A site that combines the hydrophobic side of a helix with strand edges and a short loop poses a mixed chemical problem: a binder must cover nonpolar surface, satisfy exposed backbone groups and accommodate charges of both signs. The target here is a DUF2922 domain-containing protein from Clostridiaceae, possibly a single domain of it, and the binder is an antibody Fv. All structures and binding outcomes below come from computation, not measurement.

The target sequence is: MNQRLELNFVKTDGAGARISLPNPDTSLEAEAVQNAMEAMIATDVFAPGGVALAAAQSARIVTTEITELDFEV

The starting design is: VH: QVQLVQSGAEVKKPGSSVKVSCKVSGGSSTSYLINWVRQAPGQGLEWMGRIIFRGRITNYAQKFQGRVTITADESTSTAYMELSSLRSEDTAVYYCARPIFSSHSDIWGQGTMVTVSS VL: DIQMTQSPSSLSASVGDRVTITCQASQDTDGFLNWYQHKPGKAPNLLISDADTLATGVPSRFSGSGSGTHFTFTISSLQPEDIATYYCQHPGSPSGGTFGQGTKLEIK

Modelled complex:
């Protein structure tokens, strides 16, 4: 799995929080992701490090490619 | 299209207070936030604080703690920054700024010049 | 508050040069690191968020990388309109956000 959805929030204490989800649907539109993040805030059940989420900041799909270098020693 | 319009320039005496307004046109959800940043002449950018409209959550830079108060009025979509006990070194351009989620960018107000002189 | 230290403080380069600016944080930023361009008489312009995410409409010659406490901002081919002061910024901690001291970029 070379892709993840990173959700970046601001917490109620002003600190950033990142929640990562594996295997994202890459057809998701920014507005749909933002609406889901606002729903996560409204449910008030996500408290990374014991501090509640306050605002959605950003989101992105991160793709990681690994190229193995093959050499003999 | 979202725009931030700030109140006009002000001239203040040392020891007084200033309150700068930042009106958001275009409206936004309860999860939106406003940052306040200033720049004194010949100096770099200096973050002062922020307000998250949802719940009126504020965070202040340590340097301004006790002198700055950031508030918001949701009915007018306006944030306010009040700086008290003004000194000549508080002479600066004061900006408000708001993140724009879909573009991974932000939008800034036009700036408010505050001059503190005796 | 987290301290943000930029290097160099000023820089002279020719059109077409590759320009690199670094930013060191006093504490781990969890990749929450922005890069701003600030031209005289204008409001600051956010170029890069989350260390490496280009804002919409920003030319592809701008890029960012890094994690933890060390971050790099690059202009792959300097253009005349890129004359500005550049700032890194950590946008939040429990006690606030912080800008670096800035890097003034000039054309030779």
């Amino acid at each position: 799995m070379n892709q993840r959805l990173e959700l970046n929030f601001v917490k109620t204490d002003g600190a950033g929080a990142r929640i990562s989800l594996p295997n994202p649907d890459t057809s998701l539109e920014a507005e749909a992701v933002q609406n889901a993040m606002e729903a996560m805030i409204a449910t008030d059940v996500f408290a990374p490090g014991g501090v509640a989420l306050a605002a959605a900041q950003s989101a992105r799909i991160v793709t990681t490619e690994i190229t193995e270098l093959d050499f003999e020693v | 299209q979202v725009q931030l319009v700030q109140s006009g320039a002000e001239v203040k005496k040392p020891g007084s207070s200033v309150k700068v307004s930042c009106k958001v046109s275009g409206g936004s959800s309860t999860s939106y936030l406003i940052n306040w940043v200033r720049q004194a002449p010949g100096q770099g950018l200096e973050w002062m604080g922020r307000i998250i409209f949802r719940g009126r959550i504020t965070n202040y830079a340590q340097k301004f703690q006790g002198r700055v108060t950031i508030t918001a009025d949701e009915s007018t979509s306006t944030a306010y920054m009040e700086l008290s006990s003004l000194r000549s070194e508080d002479t600066a351009v004061y900006y408000c700024a708001r993140p724009i989620f879909s573009s991974h960018s932000d939008i800034w107000g036009q700036g408010t010049m505050v001059t503190v002189s005796s | 508050d987290i301290q943000m230290t930029q290097s160099p403080s000023s820089l002279s380069a020719s059109v077409g040069d590759r320009v690199t600016i670094t930013c060191q944080a006093s504490q781990d930023t969890d990749g929450f690191l922005n890069w701003y361009q600030h031209k005289p008489g204008k409001a600051p312009n956010l170029l890069i968020s989350d260390a490496d995410t280009l804002a919409t409409g920003v030319p592809s010659r701008f890029s960012g990388s890094g994690s933890g406490t060390h971050f790099t901002f690059t202009i792959s081919s300097l253009q005349p309109e890129d004359i500005a002061t550049y700032y890194c910024q950590h946008p939040g901690s429990p006690s606030g956000g912080t800008f670096g001291q800035g890097t003034k970029l000039e054309i030779k």

Numbering is sequential along each chain and follows no antibody scheme. Each candidate is built from and compared with the reference, the best design so far, initially the starting one.

The first candidate combines heavy-chain L33D and F101L. L33 grazes target V10 and A55, while F101 lies against target Q34, M37 and Q57 to A59. This variant is predicted to bind less tightly than the reference. No reliable pose emerges, but a smaller side chain at 101 and a charge beside nonpolar residues could each be costly.

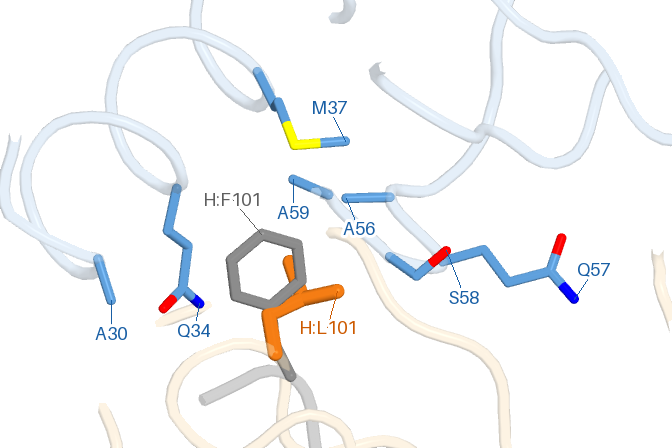
Heavy-chain F101L near target Q34, M37 and Q57 to A59, with the old side chain gray, the new one orange and target residues blue. The close-ups each come from a single predicted structure, whose polar contacts are dashed; some don't hold up in repeat predictions, and the text doesn't count them.

The next pairs heavy-chain I57M with light-chain G31S. I57 rests on target T12, and G31 brushes target R18. With both present, the binder's hold is expected to loosen. The pose is uncertain, so contacts cannot explain the loss.

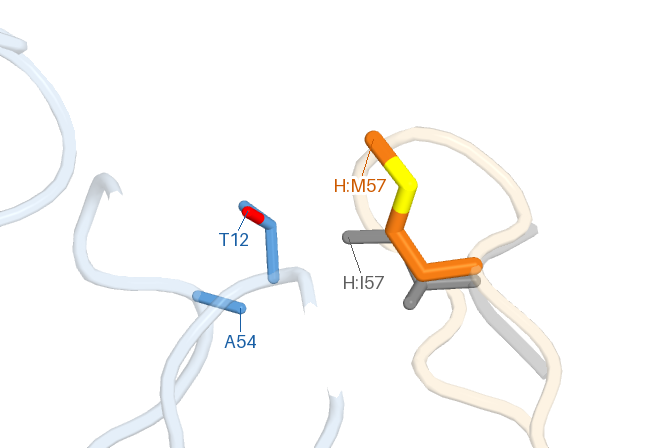
Heavy-chain I57M beside target T12 and A54.

Heavy-chain L33F alters only the leucine that grazes target V10 and A55. Following this replacement, the target is predicted to be bound about as well as by the reference, which is retained. The ring meets both residues more fully, suggesting room for hydrophobic bulk but little reward for it.

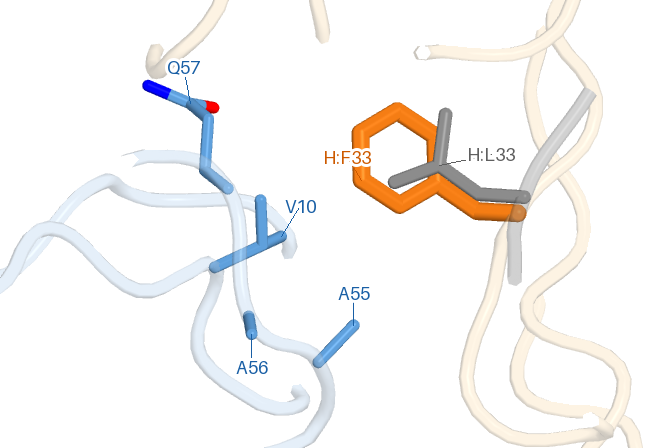
Heavy-chain L33F near target V10 and A55.

Light-chain P91L replaces a CDR-L3 proline in marginal contact with target Q57. The computed outcome is positive for binding, and this candidate becomes the reference. Leucine touches Q57 just as lightly, so contacts do not explain the gain; removing proline may let the loop settle differently.

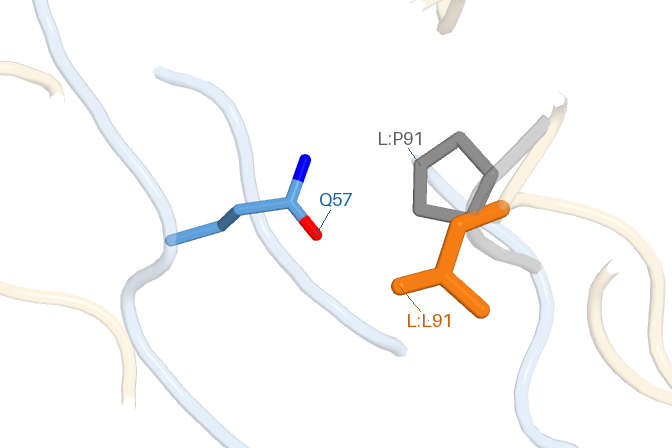
Light-chain P91L beside target Q57.

Heavy-chain N59I and S102N come with light-chain D50Q and D52N. N59 hydrogen-bonds to the backbone of target D13, and S102 skims target A30. D50 hydrogen-bonds to target N8, S58 and, through its backbone, R60, with which D52 forms a salt bridge. The model estimates greatly diminished binding. It gives no dependable pose, though neutralizing both carboxylates near target arginines while removing the polar group at 59 plausibly costs too much.

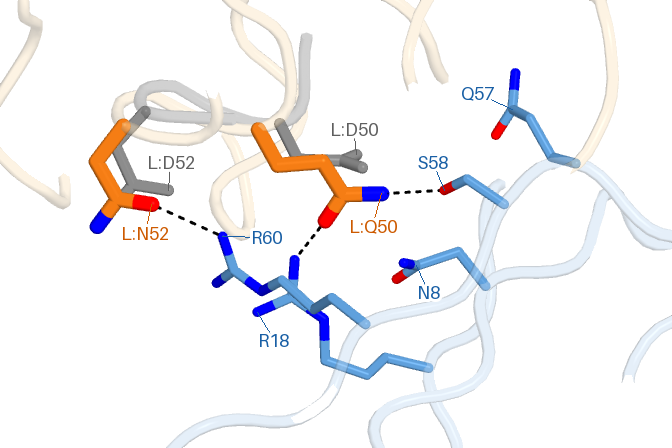
Light-chain D50Q and D52N near target N8, R18, S58 and R60.

Light-chain F32W and D52T change the ring covering target N8 and G16 to R18, and the aspartate paired with target R60. This variant is predicted to bind more tightly and becomes the reference. Tryptophan covers the same residues, T52 only grazes R60, and light-chain D50 gains a salt bridge to target R18. The larger ring may suit this flat strand surface, although neither replacement is isolated. The salt bridge from position 52 appears dispensable.

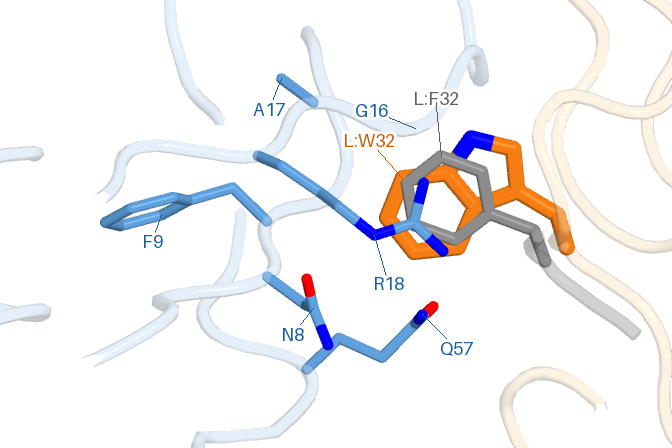
Light-chain F32W against target N8, G16, A17 and R18.

Heavy-chain R54Y accompanies light-chain W32F, G92L and G97T. In the reference, R54 forms a salt bridge with target E38 and leans on I41 and A42. W32 covers the strand, G92 makes a backbone-to-backbone hydrogen bond with target G16, and G97 has no lasting contact. With these replacements, the hold is expected to loosen. L92 keeps the backbone bond and adds packing, heavy-chain S29 bonds to E38, and T97 stays clear. However, Y54 retains only I41, F32 loses target A17, and light-chain D50 releases target N8 and R18. These losses probably outweigh the gains.

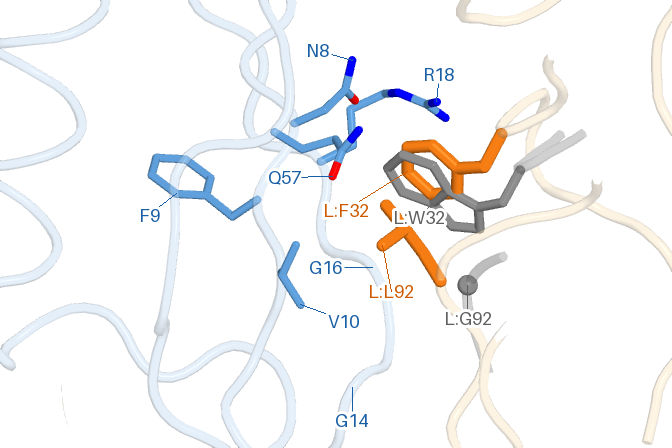
Light-chain W32F and G92L near target N8, V10, G16, R18 and Q57.

Heavy-chain I57M returns with light-chain P94D. I57 rests on target T12, and P94 on target D13 and A15. Following these replacements, the target is predicted to be bound far worse than by the reference. No trustworthy pose is available, but an aspartate beside D13 would invite repulsion, and methionine may contribute.

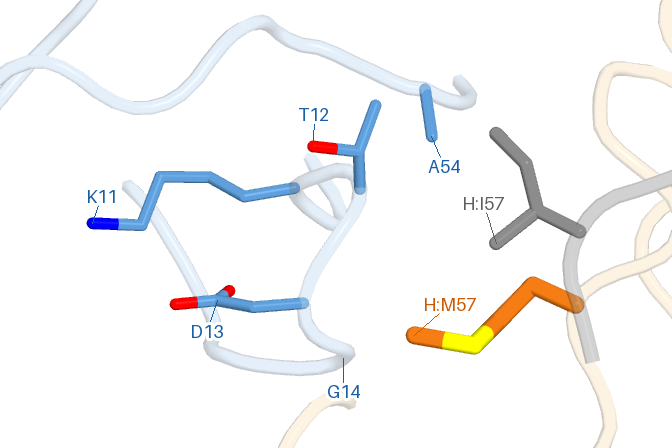
Heavy-chain I57M near target T12, D13 and G14.

Another candidate joins heavy-chain R54Y and H104N to light-chain L91D and G92V. R54 pairs with target E38, H104 brushes target S58 and A59, L91 now has no persistent contact, and G92 bonds to target G16. The computed outcome is strongly negative for binding. D91 gains a hydrogen bond to target Q57, light-chain S93 gains a backbone bond to target G14, and N104 changes little. Yet Y54 lacks the salt bridge, and V92 touches G16 without the backbone bond. The new bonds seemingly cannot repay these losses and the possible cost of burying aspartate.

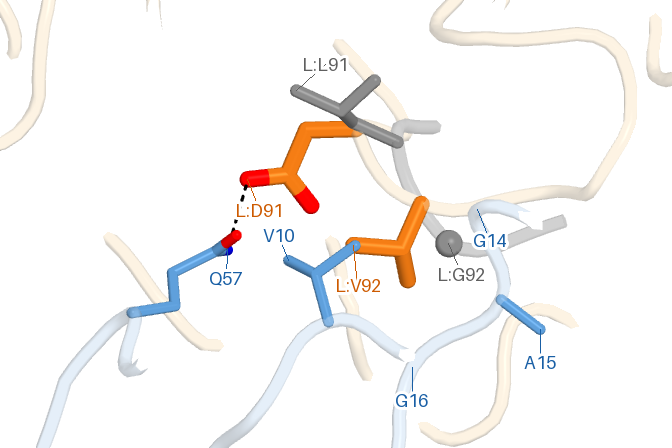
Light-chain G92V and L91D near target G14, G16 and Q57.

Heavy-chain G55R adds a side chain where glycine makes no regular contact. The model estimates essentially unchanged binding, so the reference stands. R55 skims target I41 and A54, while heavy-chain R54 leaves I41 and light-chain D50 loses its salt bridge to target R18. Neither lost contact seems essential.

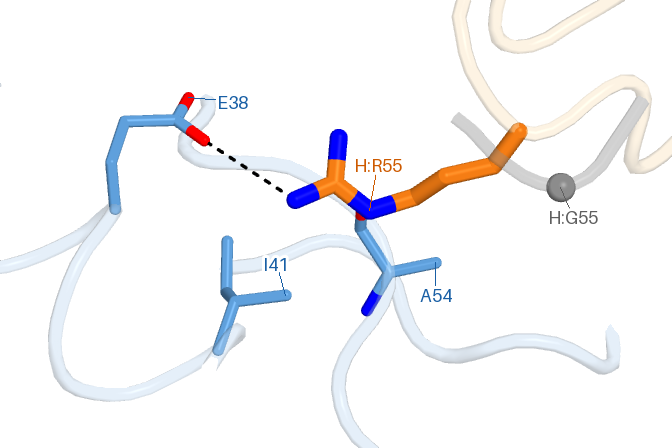
Heavy-chain G55R near target E38, I41 and A54.

Heavy-chain R50Y is combined with light-chain D50S, G92N and S93R. R50 hydrogen-bonds to the backbone of target G14, D50 engages target N8 and R18, G92 bonds to target G16, and S93 grazes target G14 and A15. This variant is predicted to bind far less tightly. Its pose is unresolved; disturbing several polar anchors together is a plausible cause.

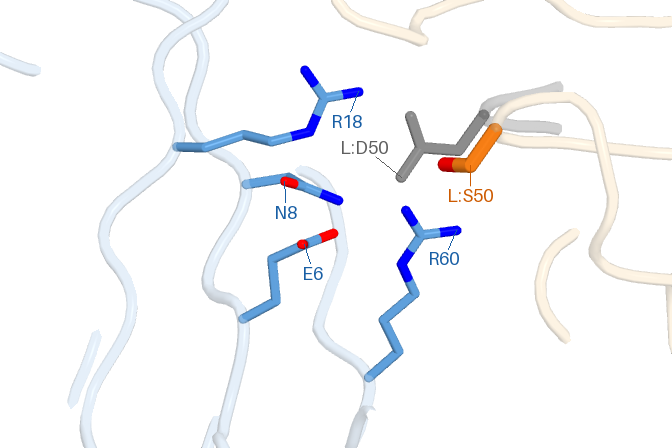
Light-chain D50S near target N8, R18 and R60, with the variant laid onto the earlier design's pose.

Heavy-chain N59H and S102T come with light-chain D30E and P94K. N59 bonds to the backbone of target D13, S102 skims target A30, D30 holds target R18 by a backbone bond and a salt bridge, and P94 rests on target D13 and A15. With these replacements, the hold is expected to tighten, making this the reference. H59 bonds to the backbone of target T12 and G14 and lies against D13 and G14, while K94 forms a salt bridge with D13. T102 takes over A30 from heavy-chain F101, and E30 keeps only the backbone bond. A better match to the acidic loop is the likely reason, though credit cannot be divided.

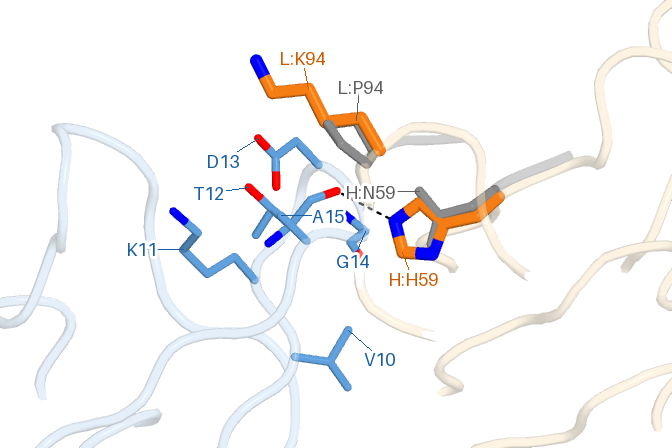
Heavy-chain N59H and light-chain P94K around target T12, D13 and G14.

Heavy-chain S31D changes a serine that now only brushes target E38. Following it, the target is predicted to be bound about as well as by the reference, which stays. The aspartate sits near the like charge of E38, perhaps tolerated because solvent screens this edge.

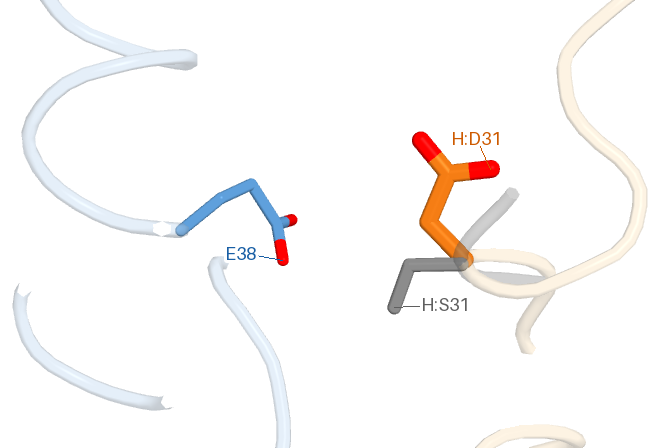
Heavy-chain S31D beside target E38.

Heavy-chain I57S, H59L and F101W accompany light-chain W32K. I57 and H59 hold the target loop around T12, F101 spans target Q34, M37 and Q57 to A59, and W32 covers target N8 and G16 to R18. The computed outcome is strongly negative for binding, and the pose shifts. W101 adds target A56, but S57 only skims the loop, L59 disengages and K32 merely grazes target Q57. Heavy-chain R50 and I52 also lose their contacts. Scattered gains elsewhere apparently cannot compensate for releasing both loop and strand.

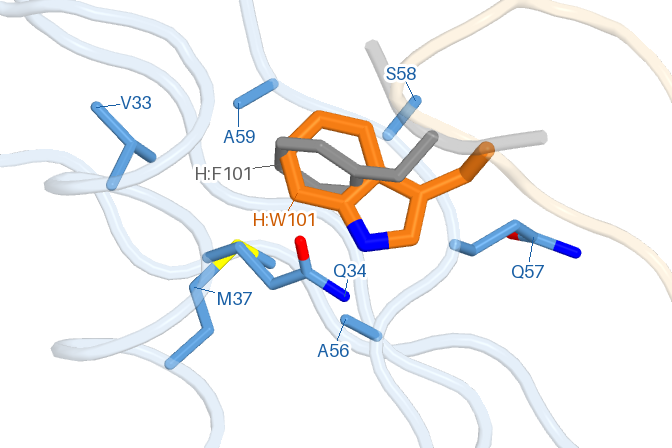
Heavy-chain F101W among target Q34, M37 and A56 to A59.

Heavy-chain R50K, R54F and I57H are paired with light-chain E30R. R50 bonds to target G14, R54 engages target E38 and I41, I57 rests on target T12, and the E30 backbone bonds to target R18. The model estimates diminished binding. K50, H57 and R30 preserve those contacts, and new hydrogen bonds appear, including one from R30 to the backbone of target G16. However, F54 disengages, heavy-chain I52 loses target A55, and light-chain D50 loses target N8. The missing E38 salt bridge is again a plausible contributor.

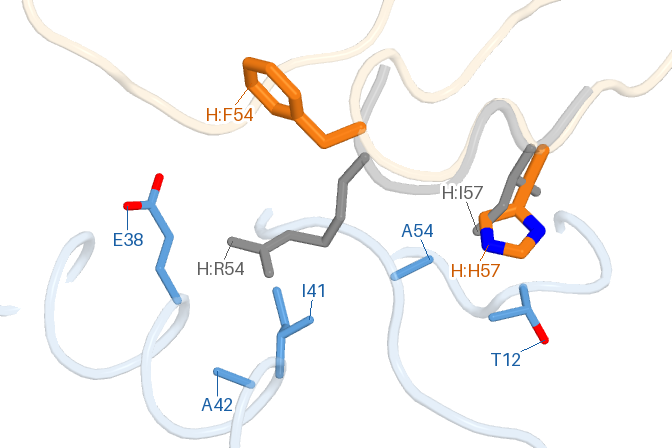
Heavy-chain R54F and I57H near target T12, E38 and I41.

Heavy-chain L33R, I52V and T102Y come with light-chain G92D. L33 grazes target V10 and A55, I52 covers target A54 and A55, T102 meets target A30, and G92 bonds to target G16. This variant is predicted to bind far less tightly. No credible pose results, so charges near nonpolar surface and crowding at 102 remain conjectures.

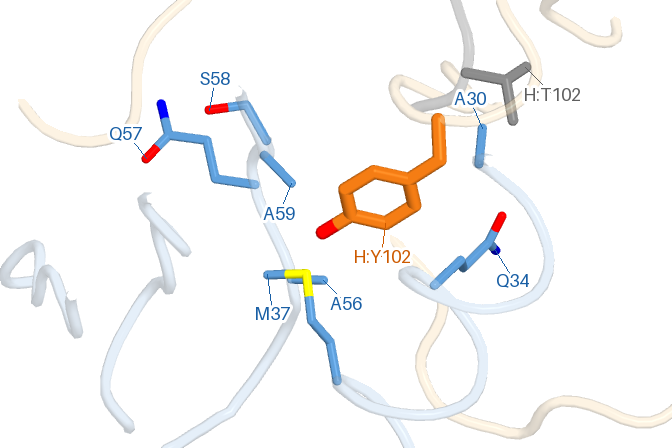
Heavy-chain T102Y near target A30, Q34 and M37.

The best design overall thus carries heavy-chain N59H and S102T with light-chain D30E, F32W, D52T, P91L and P94K. It is predicted to bind far better than the starting design, with moderate confidence in its interface.

Its sequence is: VH: QVQLVQSGAEVKKPGSSVKVSCKVSGGSSTSYLINWVRQAPGQGLEWMGRIIFRGRITHYAQKFQGRVTITADESTSTAYMELSSLRSEDTAVYYCARPIFTSHSDIWGQGTMVTVSS VL: DIQMTQSPSSLSASVGDRVTITCQASQDTEGWLNWYQHKPGKAPNLLISDATTLATGVPSRFSGSGSGTHFTFTISSLQPEDIATYYCQHLGSKSGGTFGQGTKLEIK

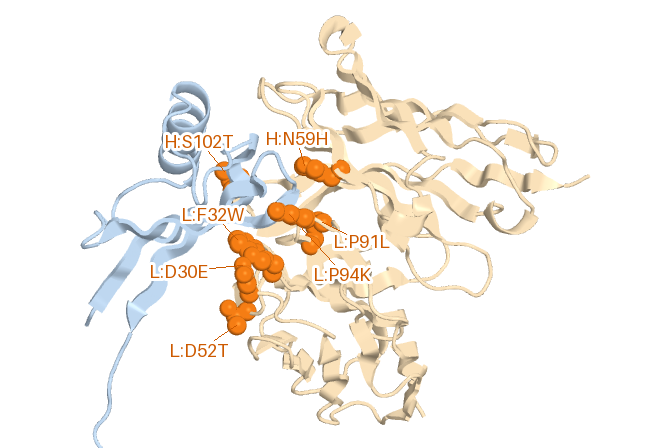
The final complex, with the target pale blue, the binder pale orange and side chains that differ from the start as orange spheres.

The predictions favor aromatic cover at two places: phenylalanine at heavy-chain 101, between the target's helix and strand, and tryptophan at light-chain 32, over target G16 to R18. Heavy-chain I52 and I57 supply nonpolar packing, and T102 meets target A30. The loop around target D13 favors hydrogen-bond donors and positive charge, provided by heavy-chain R50 and H59 and light-chain K94, while target E38 pairs with heavy-chain R54. Light-chain E30, D50 and T53 bond to target R18, N8 and R60. Light-chain 91 is favored as leucine over proline, and 92 as glycine, bonded to target G16.

The predictions disfavor candidates with aromatics at heavy-chain 54, nonpolar residues at heavy-chain 59, loss of light-chain D50, any tested side chain at light-chain 92, or an acid at light-chain 94. Because these replacements occur only in combinations, they are cautions rather than individually established effects.